Engineer: What is the target?

Analyst: A DUF4156 domain-containing protein from Longimicrobium, possibly just one domain of it. The site consists of several strands and their adjoining loops, with both hydrophobic and charged side chains.

Engineer: Here is the target sequence: MRALILAGSVLALAACTPTVESASFAAGMAPRPADAPIVIYQQNRPTCAFTEVGWVSGTKTLSATTPDEVLAAMRERARAMGGDAIVGLVSGGESLTVGNEVVQSSALFKGTVVRFNDPGCTT

And the starting 68-residue minibinder: GGPPYSLTLNPETPEEFAAIEREIDDAIAALARGEAPSPSSRFFAFSASFLRRARRAFLRHKRRKLAQ

This is the structural model for those sequences.
């Protein structure tokens, strides 16, 4: 009885979050804490030496989803991947042209997740 | 990585179509295992959801081109 009710509630919550996709280049990176800062760089680069951990992209799930909600979800994924920052953030994502067809990504943002090499370095 | 996640594919021969189809399928398979595709792949930085859509467009082009 109780498990069926809880299963219904879980499905409803999953429908409210932005969609995030990612791929890791390196295995075994310990996740960062849930409240760790994740700095986002567009054109600027960190002064810290860093290792690229992978990439992350985010897509709106509803028309009312805000860009900040997408970025928050991307930061959560970056922490889970063991990252300290997202660098090279761009609007949009992938595109492919095949013959007469152009396929465009539905992603709102895409960026590279990095981990700072020195634990004392924060930017 | 970054904004140059843009590719143009212009296969002409059945061999070229088969090679690209294998590359797409290999990239999708790696991502399904939670792994990044090979860095040598043209598709190494592409998401699985995008690659599935791209594969459908690729196959439509293949059918049209090879039927001519």
């Amino acid at each position: 009885m109780r498990a069926l009710i809880l299963a219904g509630s879980v499905l409803a919550l999953a429908a409210c979050t932005p969609t995030v996709e990612s791929a890791s280049f390196a295995a075994g990176m310990a996740p960062r804490p849930a409240d760790a800062p994740i700095v986002i760089y567009q054109q600027n680069r960190p002064t810290c030496a860093f290792t690229e951990v992978g990439w992350v992209s985010g897509t709106k799930t509803l028309s009312a989803t805000t860009p900040d909600e997408v970025l928050a979800a991307m930061r959560e994924r970056a922490r889970a991947m063991g990252g300290d920052a997202i660098v090279g953030l761009v609007s949009g994502g992938e595109s492919l042209t095949v013959g007469n067809e152009v396929v465009q990504s539905s992603a709102l943002f895409k960026g590279t997740v990095v981990r700072f090499n020195d634990p004392g370095c924060t930017t | 990585g970054g904004p140059p996640y843009s590719l143009t594919l212009n296969p002409e021969t059945p061999e070229e179509f088969a090679a690209i189809e294998r590359e797409i399928d290999d990239a999708i398979a790696a991502l399904a295992r939670g792994e990044a595709p090979s860095p040598s792949s043209r598709f190494f930085a592409f998401s699985a959801s995008f690659l599935r859509r791209a594969r459908r467009a690729f196959l439509r082009h293949k059918r049209r081109k090879l039927a001519q």

How do they meet?

Analyst: The binder's first strand pairs with target Ser95 and Thr97, while its second helix and the preceding loop lie against the target. Every structure and outcome here is a computational prediction, not an assay result.

Engineer: Each step mutates the parent, the best binder so far. What does Ala45Phe do?

Analyst: It is predicted to boost binding, and is kept. This loop position retains its backbone hydrogen bond to target Lys110, and the new ring reaches target Phe25, plausibly adding aromatic packing that alanine cannot supply.

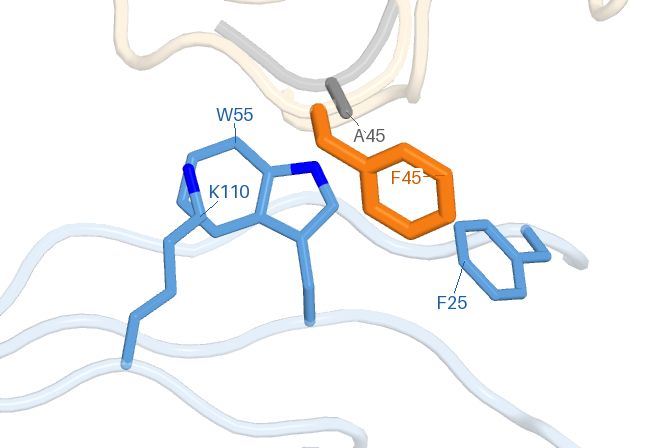
Ala45Phe near target Phe25, Trp55 and Lys110, with the old side chain gray, the new one orange and target residues blue. Dashes in these pictures mark polar contacts in a single prediction; only those that persist from model to model count as bonds in the text.

Engineer: What about Leu7Phe, in the strand?

Analyst: Predicted binding is unchanged, so leucine stays. Both residues rest on target Leu96 and make backbone hydrogen bonds to Ser95 and Thr97. The ring finds no new partner.

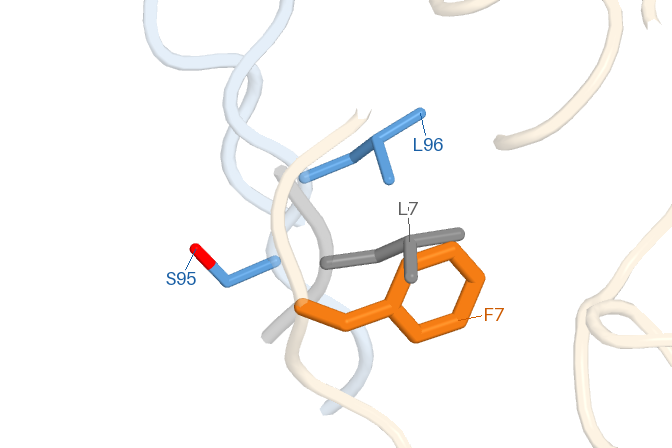
Leu7Phe beside target Ser95 and Leu96.

Engineer: And Phe58Leu, in the second helix?

Analyst: That design is more likely to bind, by the model, and becomes the parent. Phenylalanine only grazed target Val98, whereas leucine packs against it. Binder Leu9 trades its Val98 contact for a backbone hydrogen bond with target Gly99, so the smaller side chain may let the strand pairing extend.

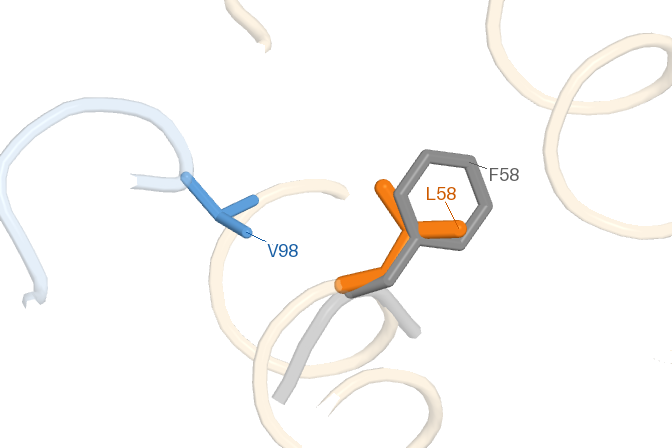
Phe58Leu beside target Val98.

Engineer: How does Phe45Glu fare?

Analyst: Predicted binding is reduced, and the mutation is dropped. The backbone bond to target Lys110 survives, but packing on Phe25 goes, as does binder Tyr5's contact with Lys110. A carboxylate seems a poor substitute for the ring.

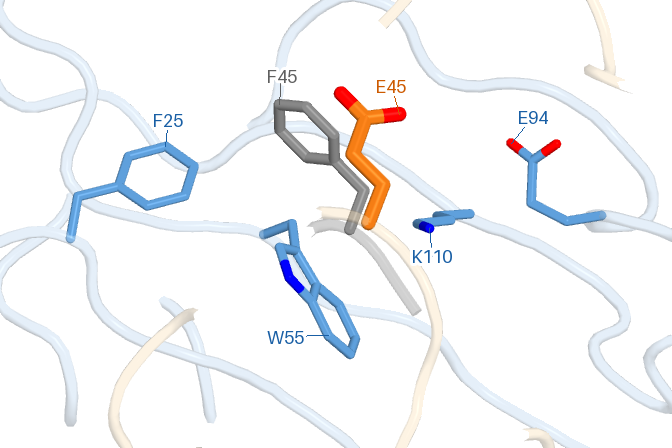
Phe45Glu with target Phe25, Trp55, Glu94 and Lys110.

Engineer: What happens with Arg60Lys?

Analyst: The model sees no real difference, so arginine remains. Either positive side chain reaches from the helix to form a salt bridge with target Glu101.

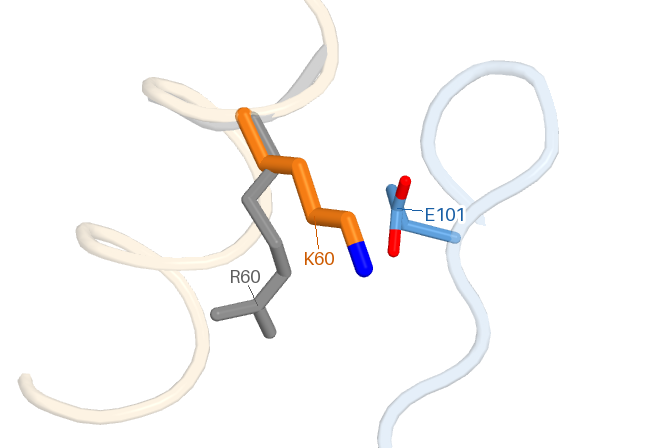
Arg60Lys beside target Glu101.

Engineer: And two loop mutations, Asn10Gln+Phe46Leu?

Analyst: Together they are predicted to diminish binding, and neither is kept. Gln10 gains a hydrogen bond to target Gly99's backbone, and Leu46 still touches target Glu94, but binder Ser47 loses both hydrogen bonds to Glu94. That loss may matter, though the pair doesn't separate the mutations' effects.

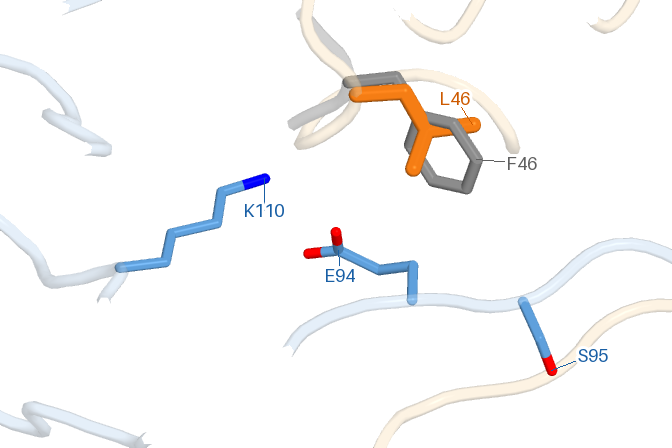
Phe46Leu with target Glu94, Ser95 and Lys110.

Engineer: What does Leu7Ala do?

Analyst: It leaves predicted binding about the same, and the parent stands. Contact with target Leu96 disappears while the strand's hydrogen bonds persist. With alanine, leucine and phenylalanine all comparable, this position appears to contribute mainly through its backbone.

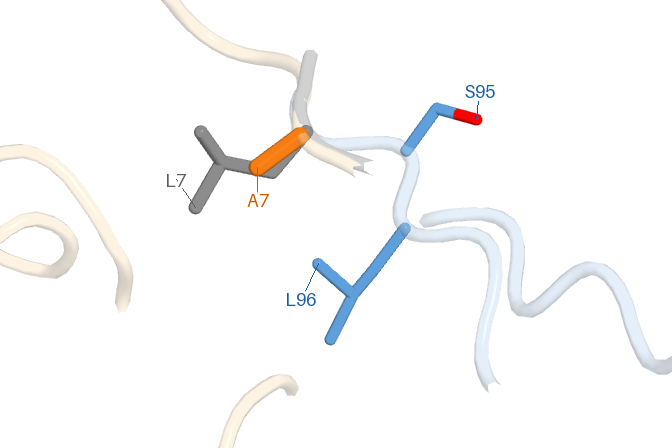
Leu7Ala beside target Ser95 and Leu96.

Engineer: And Arg60Met?

Analyst: Binding is about as likely as before, by the model, so it isn't adopted. Methionine lies against target Glu101 without a salt bridge. Binder Arg64 forms one instead, which may compensate.

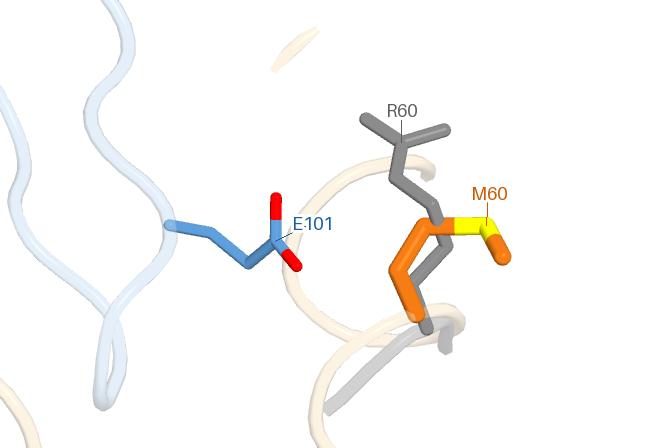
Arg60Met beside target Glu101.

Engineer: How about Asn10Arg?

Analyst: Predicted binding holds steady, and asparagine stays. It only brushed target Gly99, and arginine merely brushes Gly99 and Thr97, so neither seems to offer much grip.

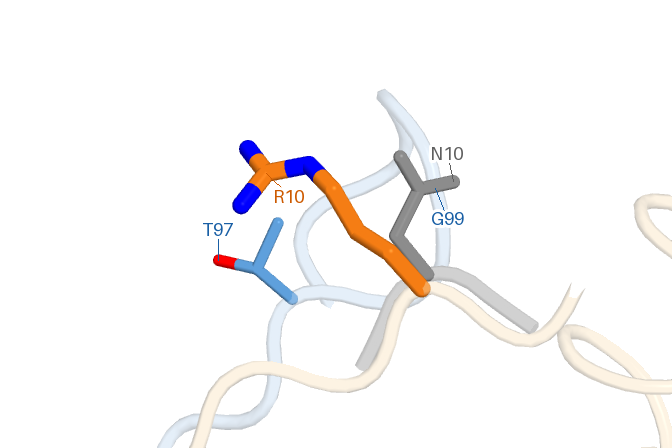
Asn10Arg near target Thr97 and Gly99.

Engineer: What comes of Phe45Ile?

Analyst: Predicted binding is sharply reduced, so phenylalanine remains. Isoleucine keeps the backbone bond to target Lys110 but misses Phe25, and binder Ser47 loses its side-chain bond to target Glu94. Hydrophobicity alone seems insufficient: of the four residues tried, only phenylalanine packs against Phe25.

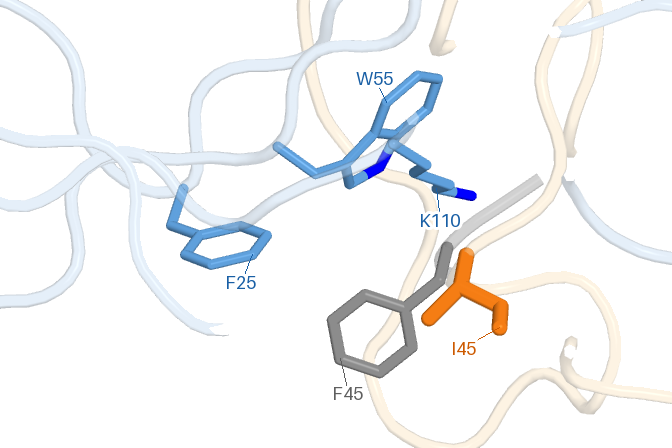
Phe45Ile with target Phe25, Trp55 and Lys110.

Engineer: And Phe44Tyr+Ala57Gly?

Analyst: That design is far less likely to bind, by the model, and is discarded. Tyr44, in the loop, still meets target Phe25, while Gly57 gives up light contacts with target Val98 and Val103. These differences hardly explain so large a drop. Glycine could destabilize the helix, or the added hydroxyl could fit poorly, but neither mutation is tested alone.

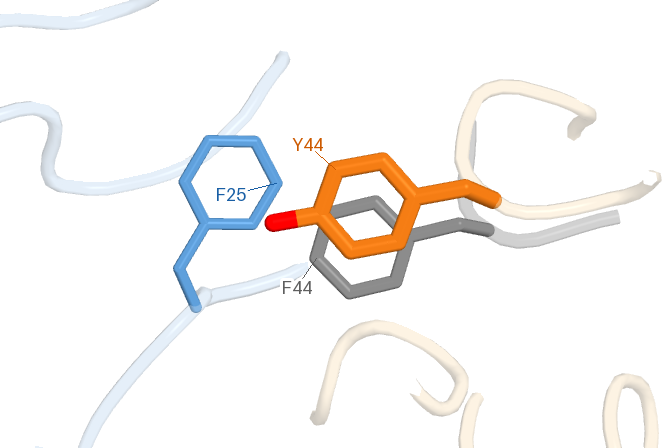
Phe44Tyr beside target Phe25.

Engineer: What about Phe46Arg?

Analyst: It is predicted to diminish binding, and isn't kept. The ring lay against target Glu94, which arginine barely reaches despite its opposite charge. As in the Leu46 design, binder Ser47 loses its bonds to Glu94 and binder Tyr5 leaves target Lys110. That suggests Phe46 holds its neighbours in place.

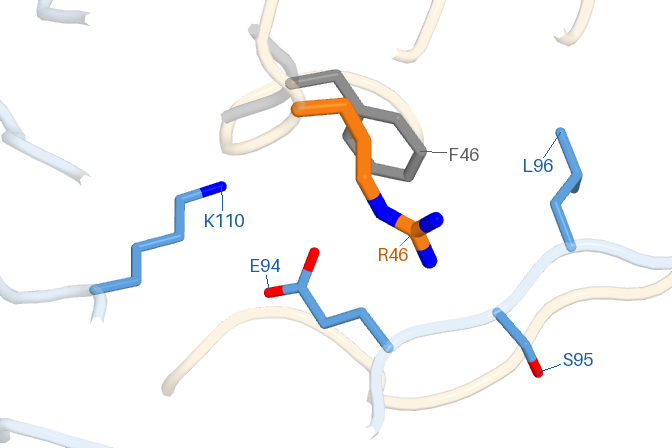
Phe46Arg with target Glu94, Ser95, Leu96 and Lys110.

Engineer: And Tyr5Ile, just before the strand?

Analyst: Predicted binding is essentially unchanged, so tyrosine stays. Isoleucine packs against target Glu94 instead of Val90 and Lys110, preserving the backbone bond with Ser95. Tyrosine's particular contacts look replaceable.

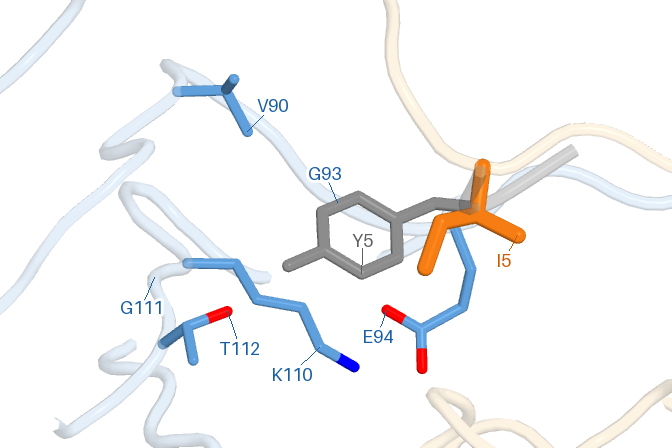
Tyr5Ile with target Val90, Glu94 and Lys110.

Engineer: Does Thr8Leu change anything?

Analyst: Not appreciably, by the model, and the parent is retained. Both side chains sit against target Thr97 across the paired strands, so extra hydrophobic bulk apparently adds little.

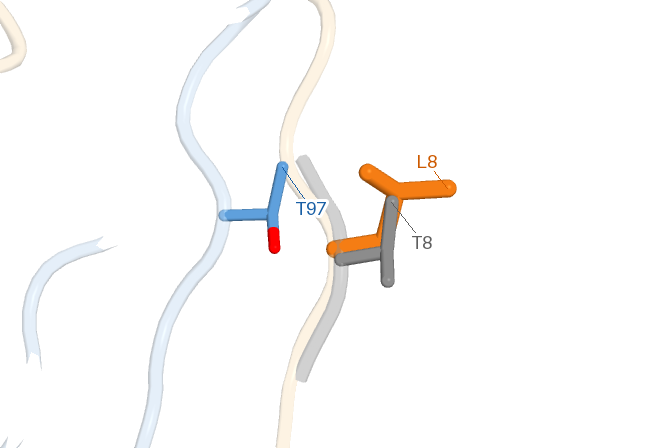
Thr8Leu beside target Thr97.

Engineer: How does Glu35Leu+His61Glu fare?

Analyst: Predicted binding is improved, and both carry forward. In the loop, Glu35 scarcely touched target Ala23 and Ser24, whereas Leu35 nestles against Ser24, Ala26 and Ala27, a largely nonpolar patch. In the helix, Glu61 keeps histidine's contacts with target Val98 and Gly99 and adds a hydrogen bond to Asn100's backbone, though it sits near the like-charged Glu101. Either mutation, or both, could account for the gain.

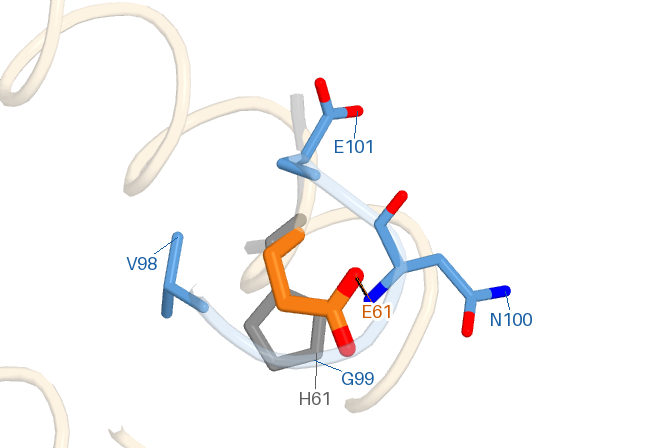
His61Glu with target Val98, Gly99, Asn100 and Glu101.

Engineer: What about Ser47Ala+Arg53Ala?

Analyst: The pair leaves predicted binding level, and isn't adopted. Ala47 loses side-chain bonds to target Glu21 and Glu94, but keeps its backbone bond to Glu94 and its packing on Glu21 and Trp55. In the helix, Ala53 loses the bond to target Gln104's backbone and most contact with Val103. Those side-chain bonds seem dispensable, so the earlier losses at Ser47 may have reflected a displaced loop.

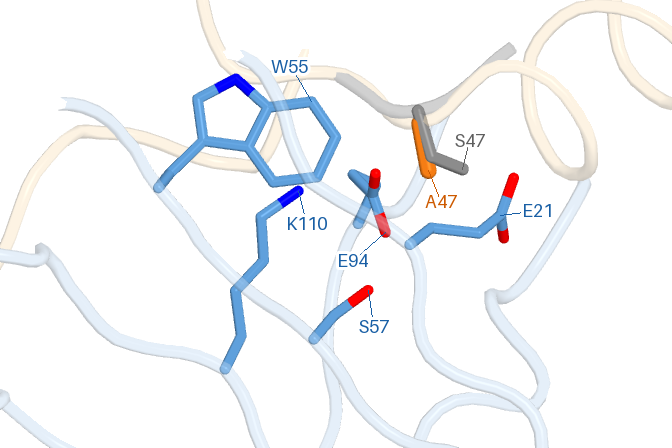
Ser47Ala with target Glu21, Trp55, Glu94 and Lys110.

Engineer: And Asn10Lys+Ser49Ile?

Analyst: This design is less likely to bind, by the model, so the parent stays. Lys10 has no lasting target contact. Early in the second helix, Ile49 keeps the backbone bond to target Glu21 but replaces serine's hydroxyl bond with nonpolar packing against an acidic residue. Since arginine was tolerated at binder position 10, Ile49 is the likelier cause, though it isn't isolated.

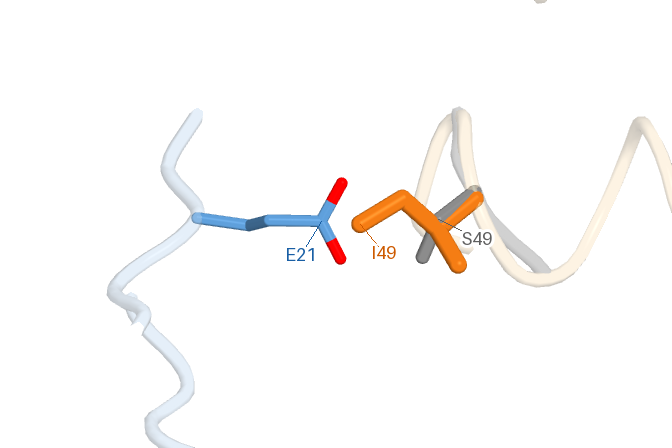
Ser49Ile beside target Glu21.

Engineer: Which design is best overall?

Analyst: The one carrying Glu35Leu+Ala45Phe+Phe58Leu+His61Glu. By the model, it is far more likely to bind than the start, and its predicted interface is confident.

Its sequence is: GGPPYSLTLNPETPEEFAAIEREIDDAIAALARGLAPSPSSRFFFFSASFLRRARRALLREKRRKLAQ

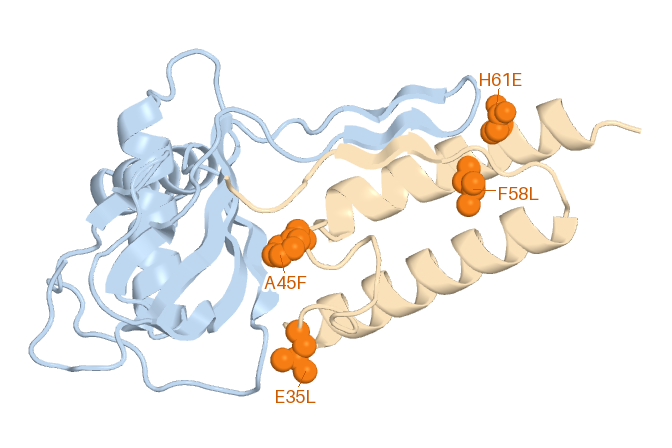
The whole final complex, with the target pale blue, the binder pale orange and side chains that differ from the start as orange spheres.

Engineer: So what does this target want from a binder?

Analyst: The predictions favor backbone pairing from binder positions 5, 7 and 9 to target Ser95, Thr97 and Gly99, with latitude in the side chains at 5, 7 and 8. They favor phenylalanine at binder 45 against target Phe25 and at binder 46 against target Glu94, and leucine over phenylalanine at binder 58. Binder Leu35 on the target's alanine patch and binder Glu61 by target Asn100 are favored as a pair. Binder Phe50, never varied, spans target Glu94 to Leu96 and Val103 to Ser105, while binder position 60 needs no charge.

They argue against glutamate or isoleucine at binder 45 and arginine at 46. More tentatively, since the evidence comes from paired mutations, they favor keeping binder Phe44, Ala57 and Ser49, whose hydroxyl bonds to target Glu21.